The target is large ribosomal subunit protein eL31 from Cuniculiplasma.

Target sequence: MAEDSVNDEMLMNIPLRKAFASSKRRRADTAIKVIRENVAKFTKSDIENVWIDSKINEEIWKRGRFKIPTSIQVKVLKLQNEEIEVLMP

Starting minibinder: SSRADELLEKFIREFGLEEDFPEDFIEEFARRARARLAELSEDASDAEIIAAIAESLESEFYDENGNPIDNKEDFTFTKEQIAMMAKSFLADQ

Predicted complex (target, then binder):
Amino acid sequence: MAEDSVNDEMLMNIPLRKAFASSKRRRADTAIKVIRENVAKFTKSDIENVWIDSKINEEIWKRGRFKIPTSIQVKVLKLQNEEIEVLMP
Amino acid sequence: SSRADELLEKFIREFGLEEDFPEDFIEEFARRARARLAELSEDASDAEIIAAIAESLESEFYDENGNPIDNKEDFTFTKEQIAMMAKSFLADQ
Repeated sequence: MAEDSVNDEMLMNIPLRKAFASSKRRRADTAIKVIRENVAKFTKSDIENVWIDSKINEEIWKRGRFKIPTSIQVKVLKLQNEEIEVLMP
Repeated sequence: SSRADELLEKFIREFGLEEDFPEDFIEEFARRARARLAELSEDASDAEIIAAIAESLESEFYDENGNPIDNKEDFTFTKEQIAMMAKSFLADQ
């Protein structure tokens, strides 16, 4: 079961202010990058081990590429194999 | 103490707080945190210092009853997130 592979779980609020410096066309992609960087920093993990669930991308793109949220709350799961999963709460 | 000041500056840098918040928020957070740290014993451990830093950060977003404060920032850390920041930071010292 997936539950047996999870070591830690927490809710994180992630500020997306830095993504607004990107052009409107690239803001959603930059927001995903910002989420990954923040999660890696807080979990002391390699950024390559951070897996963003597709529902996070759906939430970022919910209003189209022009209007991303100023912050997003995510659920972060630290797995036993050093992988980190980022999910909608 | 100089250890408390060192840990506060490292905490701010480690979590990139200057990138996520306006400069005036960081200045006031640091000022309030230093005031709280000044109340600690000279013998305070890193764990005690870091707990005080985390408590100071939490007070920027939540009142003493744990209710959110309207502080005009565009986001707040969760209490879980602040606790994990403190735990992770302590482990690195």

All structures and binding effects described here are predictions; none has been measured.

## Candidate 1: S88A/D92S

With S88A/D92S, both in the binder's fourth helix, predicted affinity rises sharply. Ser88 only grazes the target's Phe42 and Lys44, whereas Ala88 rests against Lys44. Ser92 gives up the salt bridge that Asp92 makes with that lysine and packs against it instead. Elsewhere, binder Phe15 reaches Lys44, and binder Met84 adds contacts with target Met12 and Thr43. Small, uncharged side chains may let the helix settle closer, though the two mutations share the credit. This design becomes the incumbent.

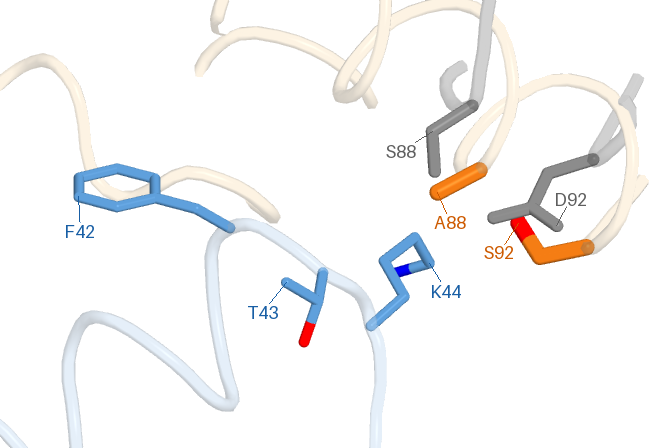
S88A/D92S beside target Phe42, Thr43 and Lys44, with old side chains in gray, new ones in orange and target residues in blue. In every panel, a dashed line is a polar contact in that particular model; the description keeps to bonds found in a majority of the models.

## Candidate 2: E14M

E14M, in the first helix, is predicted to weaken binding. Glu14 forms a salt bridge with target Lys44, which the uncharged methionine cannot replace, and Met14 merely brushes target Lys41. Binder Phe15 also loses Lys44, and binder Met84 loses target Met12. The acid probably helps hold the surrounding packing together, so Glu14 stays.

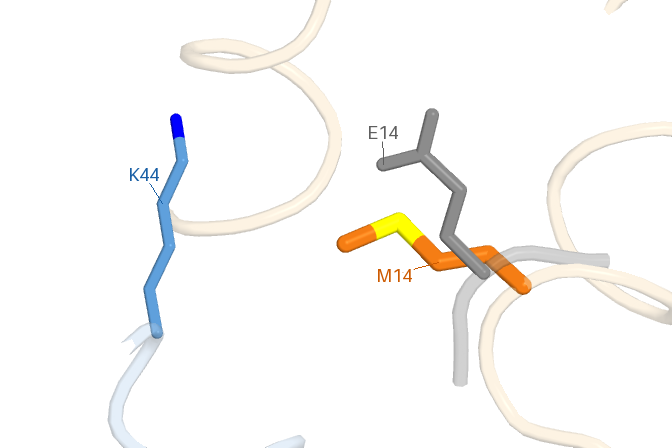
E14M with target Lys44.

## Candidate 3: E80Q/S92D

Predicted affinity is much lower for E80Q/S92D, a pair in the fourth helix. Glu80 hydrogen-bonds to the backbone of target Leu11; Gln80 bonds to the backbone of target Glu9 instead, still touching Met10. Asp92 restores the salt bridge to target Lys44, and binder Gln81 picks up target Phe42, but the contacts that Phe15 and Met84 gained in candidate 1 disappear. Either mutation could be responsible, and neither is kept.

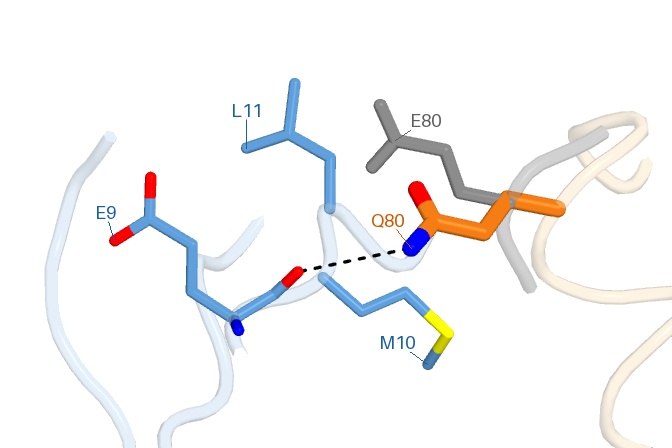
E80Q with target Glu9, Met10 and Leu11.

## Candidate 4: M85H

M85H makes predicted affinity fall steeply. Met85, in the fourth helix, lies against the ring of target Phe42, a natural partner for a flexible, nonpolar chain. With histidine there, the binder can no longer be placed reliably on the target. A stiffer, more polar ring is presumably a poor fit for this hydrophobic spot, and the incumbent stands.

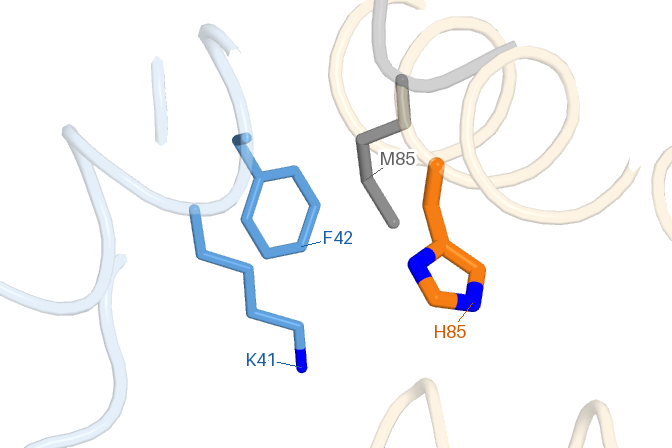
M85H with target Lys41 and Phe42.

## Candidate 5: D20E

D20E, in the loop after the first helix, is predicted to strengthen binding considerably. Asp20 touches target Pro15; Glu20 keeps that contact and adds a backbone hydrogen bond with target Arg17. Binder Phe89 now meets target Lys44, while binder Phe15 loses its backbone hydrogen bond with target Lys41. Since the charge is unchanged, the extra methylene probably lets the loop sit more comfortably. The new incumbent carries Glu20, Ala88 and Ser92.

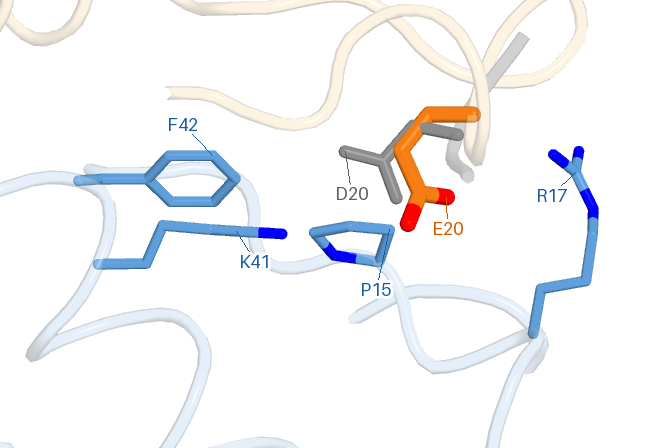
D20E with target Pro15, Arg17, Lys41 and Phe42.

## Candidate 6: F77L

For F77L, in the loop leading into the fourth helix, predicted affinity falls a long way. Phe77 lies against target Phe42, but Leu77 leaves that ring and only skims target Asn13. Binder Phe75 loses Asn13, and binder Glu20 lets go of target Pro15 and Arg17. New salt bridges from binder Glu19 and Glu20 to target Lys18 do not compensate. Hydrophobicity alone seems insufficient here without the reach and flat face of a ring, so Phe77 remains.

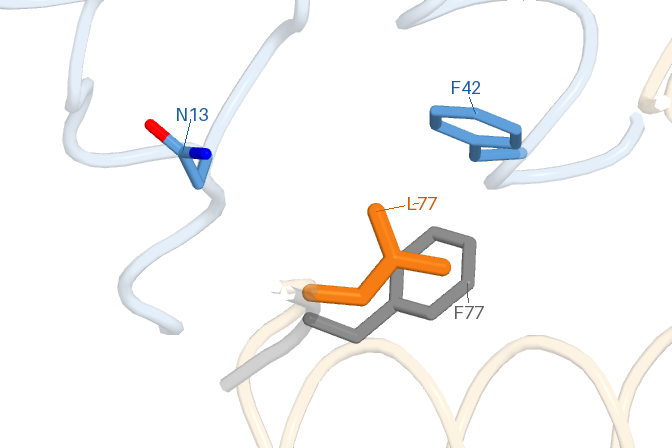
F77L with target Asn13 and Phe42.

## Candidate 7: E23P

E23P leaves predicted affinity essentially unchanged. Position 23 is at the start of the second helix, and neither residue makes a lasting contact with the target. Proline is often tolerated in a helix's first turn, which may be why it costs nothing evident. The incumbent keeps Glu23.

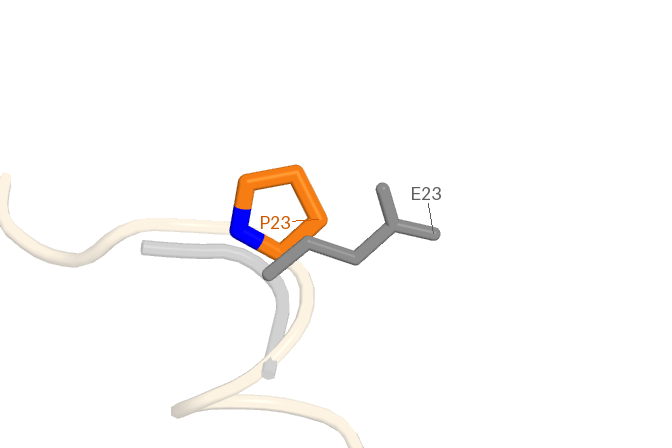
E23P, with no target residue near enough to be drawn.

## Candidate 8: E14D

Predicted affinity is about the same with E14D. The shorter acid preserves Glu14's salt bridge to target Lys44 and also packs against that lysine, while binder Phe89 loses touch with it. Taken with E14M, this suggests that charge matters more than length at this first-helix position. The mutation is not adopted.

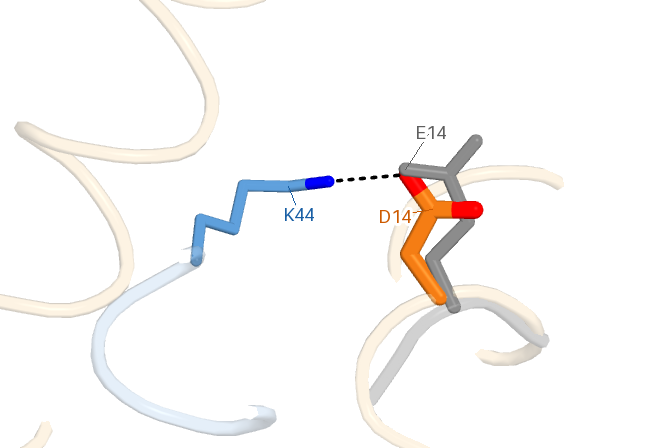
E14D with target Lys44.

## Candidate 9: F77L/S92D

The combination F77L/S92D is predicted to weaken binding greatly. Leu77 again abandons target Phe42, with the same losses at binder Glu20 and Phe75 as before. Asp92 adds a salt bridge to Ser92's contact with target Lys44, Glu20 pairs with target Lys18 and Lys41, and binder Pro22 meets target Arg17. F77L alone already produces a large predicted loss, so we learn little about Asp92 except that it offers no rescue. The incumbent holds.

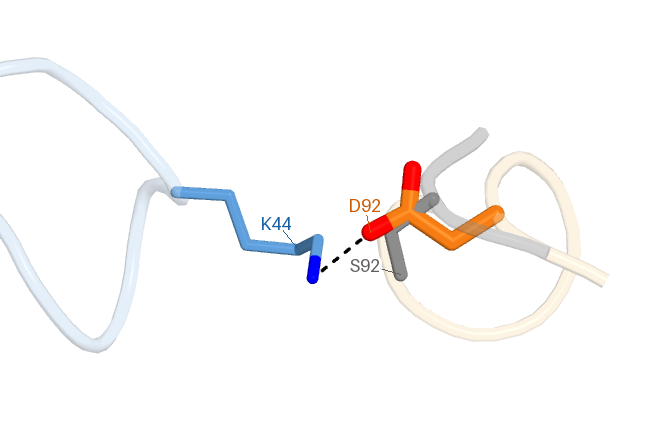
S92D with target Lys44.

## Candidate 10: E20R/F75H

Two loop mutations, E20R/F75H, give a far lower predicted affinity. In the incumbent, Glu20 engages target Pro15 and Arg17, and Phe75 covers target Asn13, Ile14, Pro15 and Ser71. The variant has no dependable binding arrangement. Arginine may be repelled by the target's Arg17 and Lys18, and histidine offers a smaller, more polar surface than phenylalanine. The effects cannot be separated, and both mutations are dropped.

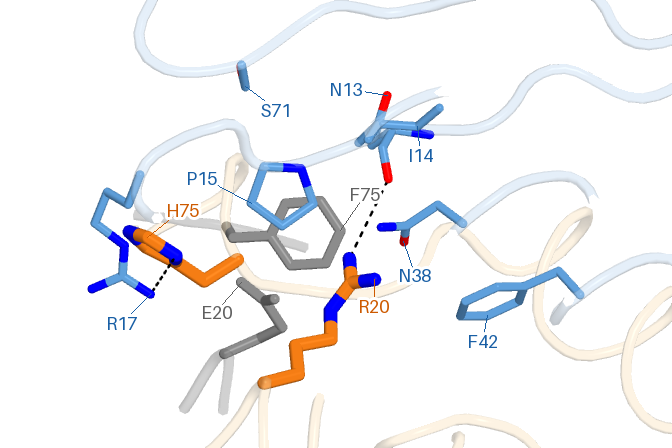
E20R/F75H with target Asn13, Ile14, Pro15, Arg17, Asn38, Phe42 and Ser71.

## Candidate 11: E14D/D24E

With E14D/D24E, predicted affinity holds roughly level. Asp14 once more maintains the salt bridge to target Lys44, and position 24, in the second helix, has no persistent target contact with either acid. Both exchanges conserve charge, which fits the neutral result. The incumbent is retained.

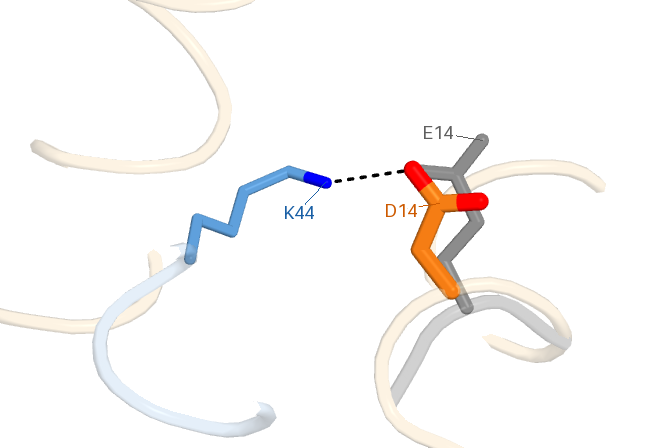
E14D with target Lys44.

## Candidate 12: E14F/E80Q

Predicted affinity falls heavily with E14F/E80Q. The mutations remove the acid that pairs with target Lys44 and the one that hydrogen-bonds to the backbone of target Leu11, and the modelled complex becomes too uncertain to show new contacts. Both candidates containing Gln80 fare poorly, but it is never tested alone, and losing the charge at 14 is already predicted to be costly. Neither mutation goes forward.

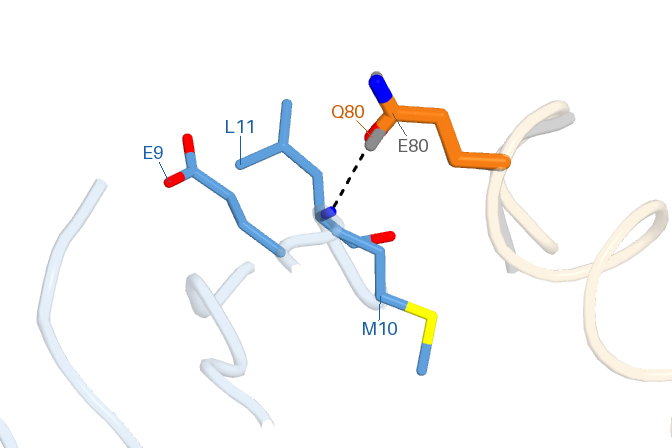
E80Q with target Glu9, Met10 and Leu11.

## Candidate 13: F15Y/E80I

F15Y/E80I is predicted to weaken binding substantially. In the first helix, Tyr15 keeps Phe15's contacts with target Phe42 and Lys44 and adds Lys41. Ile80 touches target Met10, but its hydrocarbon side chain cannot make Glu80's hydrogen bond to the target's Leu11 backbone. Binder Glu20 also loses its bond with target Arg17, while binder Glu19 pairs with target Lys18. The missing bond at 80 is a plausible cause, although the tyrosine hydroxyl may contribute. The incumbent stays.

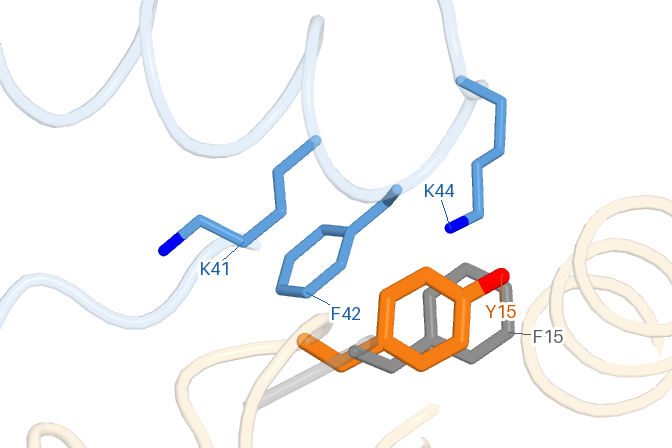
F15Y with target Lys41, Phe42 and Lys44.

## Candidate 14: Q81A

Under Q81A, predicted affinity is far lower. Gln81, in the fourth helix, both leans on target Met12 and hydrogen-bonds to the backbone of target Asn13. Alanine has neither the length nor the amide, and no convincing complex emerges. As a single mutation, this is good evidence that the glutamine anchors the modelled interface, and Gln81 is kept.

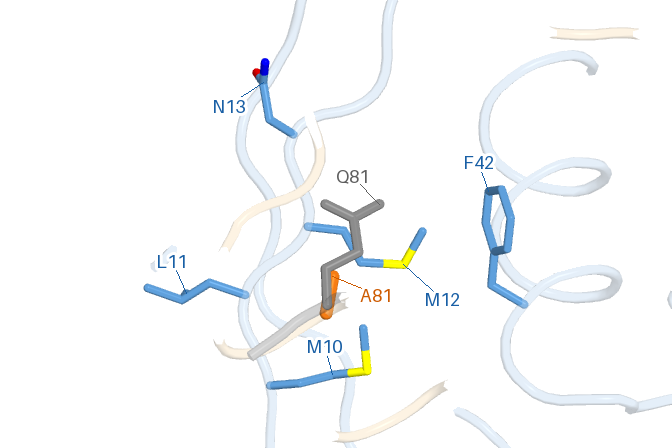
Q81A with target Met10, Leu11, Met12, Asn13 and Phe42.

## Candidate 15: F75G

F75G also brings a large fall in predicted affinity. It removes the loop's ring from the patch formed by target Asn13, Ile14, Pro15 and Ser71, leaving the binder's position unresolved. Glycine probably costs both buried surface and loop rigidity. Phe75 stays in the incumbent.

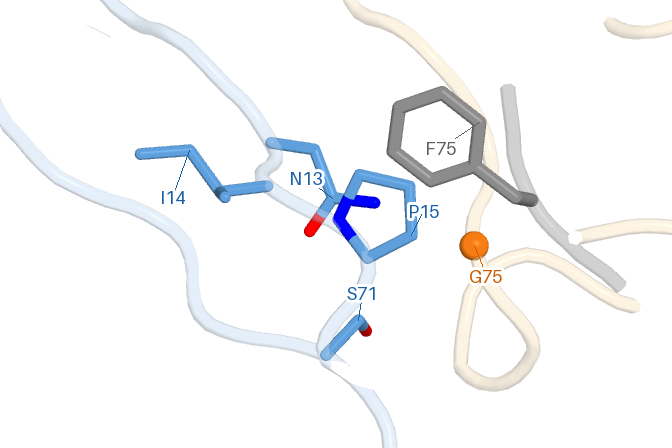
F75G with target Asn13, Ile14, Pro15 and Ser71.

## Candidate 16: Q81E/F89D

Placing two acids in the fourth helix, Q81E/F89D, is predicted to weaken binding severely. Glu81 resembles glutamine in shape but, when charged, cannot donate a hydrogen bond, which may matter against the backbone of target Asn13. Asp89 removes a ring that lies against target Lys44. With no trustworthy placement for the variant, these remain guesses about a joint effect. The pair is discarded.

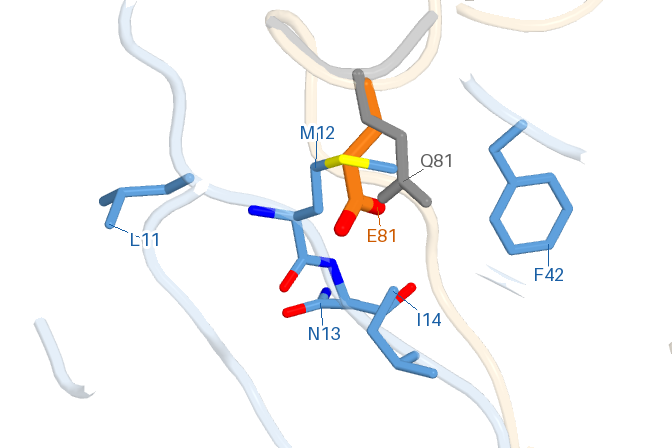
Q81E, with the variant laid onto the earlier design's pose, beside target Leu11, Met12, Asn13, Ile14 and Phe42.

## Candidate 17: T78V/Q81M

Predicted affinity drops far below the incumbent's with T78V/Q81M. Loop residue Thr78 hydrogen-bonds to the backbone of target Leu11, Gln81 does so at Asn13, and both touch target Met12. Valine and methionine keep similar bulk without the polar groups, and the binder finds no well-defined seat. Shape alone seems inadequate along this strand, though the loss cannot be assigned to either mutation. The incumbent is unchanged.

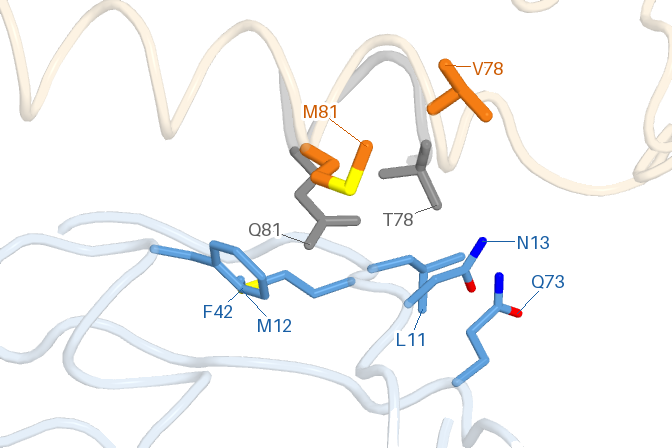
T78V/Q81M, with the variant laid onto the earlier design's pose, beside target Leu11, Met12, Asn13, Phe42 and Gln73.

## Candidate 18: F21W/A88E

For F21W/A88E, predicted affinity is much lower. Loop residue Phe21 has only a glancing contact with target Arg17, while Ala88 sits against target Lys44. Both replacements are larger, and the variant's docking is too uncertain to interpret. Glu88 may crowd a close approach despite its complementary charge, or tryptophan may disturb the binder's own packing. Neither is carried forward.

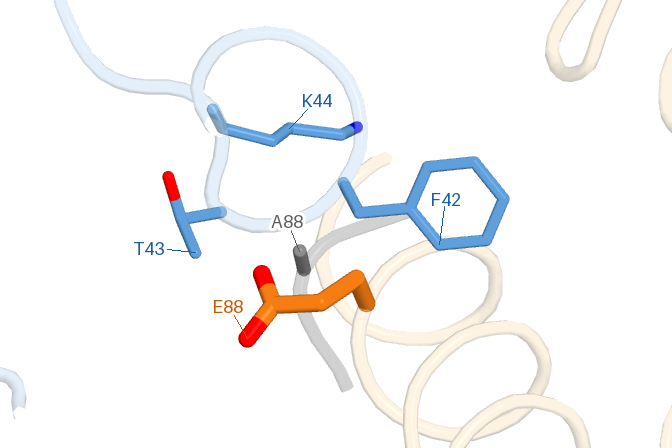
A88E with target Phe42, Thr43 and Lys44.

## What the target wants from a binder

The best design is candidate 5, which carries D20E/S88A/D92S. Its interface is confidently modelled, and its predicted affinity is much higher than that of the starting design.

Final minibinder: SSRADELLEKFIREFGLEEEFPEDFIEEFARRARARLAELSEDASDAEIIAAIAESLESEFYDENGNPIDNKEDFTFTKEQIAMMAKAFLASQ

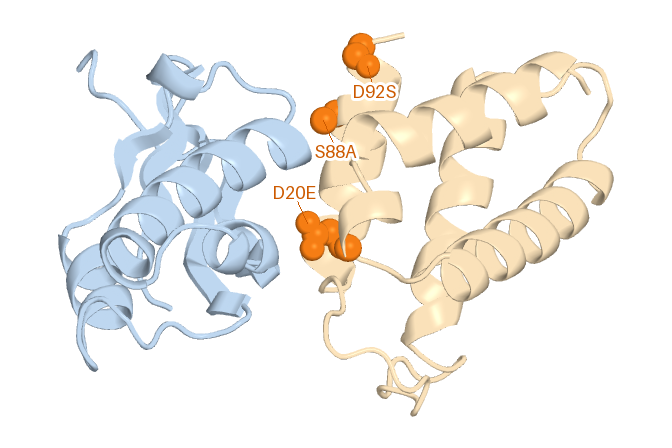
The whole final complex, with the target in pale blue, the binder in pale orange and the side chains that differ from the start as orange spheres.

The predictions favor a binder that combines hydrogen bonds to the target's strand with nonpolar packing beside it. Binder Thr76, Thr78, Glu80 and Gln81 bond to target Leu11 and Asn13, and the case for glutamine at 81 is the most direct. Binder Phe15, Phe77, Met84 and Met85 surround target Phe42, with a ring preferred at 77 and methionine over histidine at 85. Binder Phe75 supplies a broad aromatic face near target Pro15, where glutamate at binder position 20 does better than aspartate.

At target Lys44, the predictions favor an acid of either length at binder position 14, together with small, uncharged Ala88 and Ser92, whose benefit is seen only as a pair. Binder positions 23 and 24 tolerate the mutations tried. The predictions argue against shrinking the rings at 75 and 77, stripping polar groups that meet the target's strand, or adding salt bridges at the expense of close packing.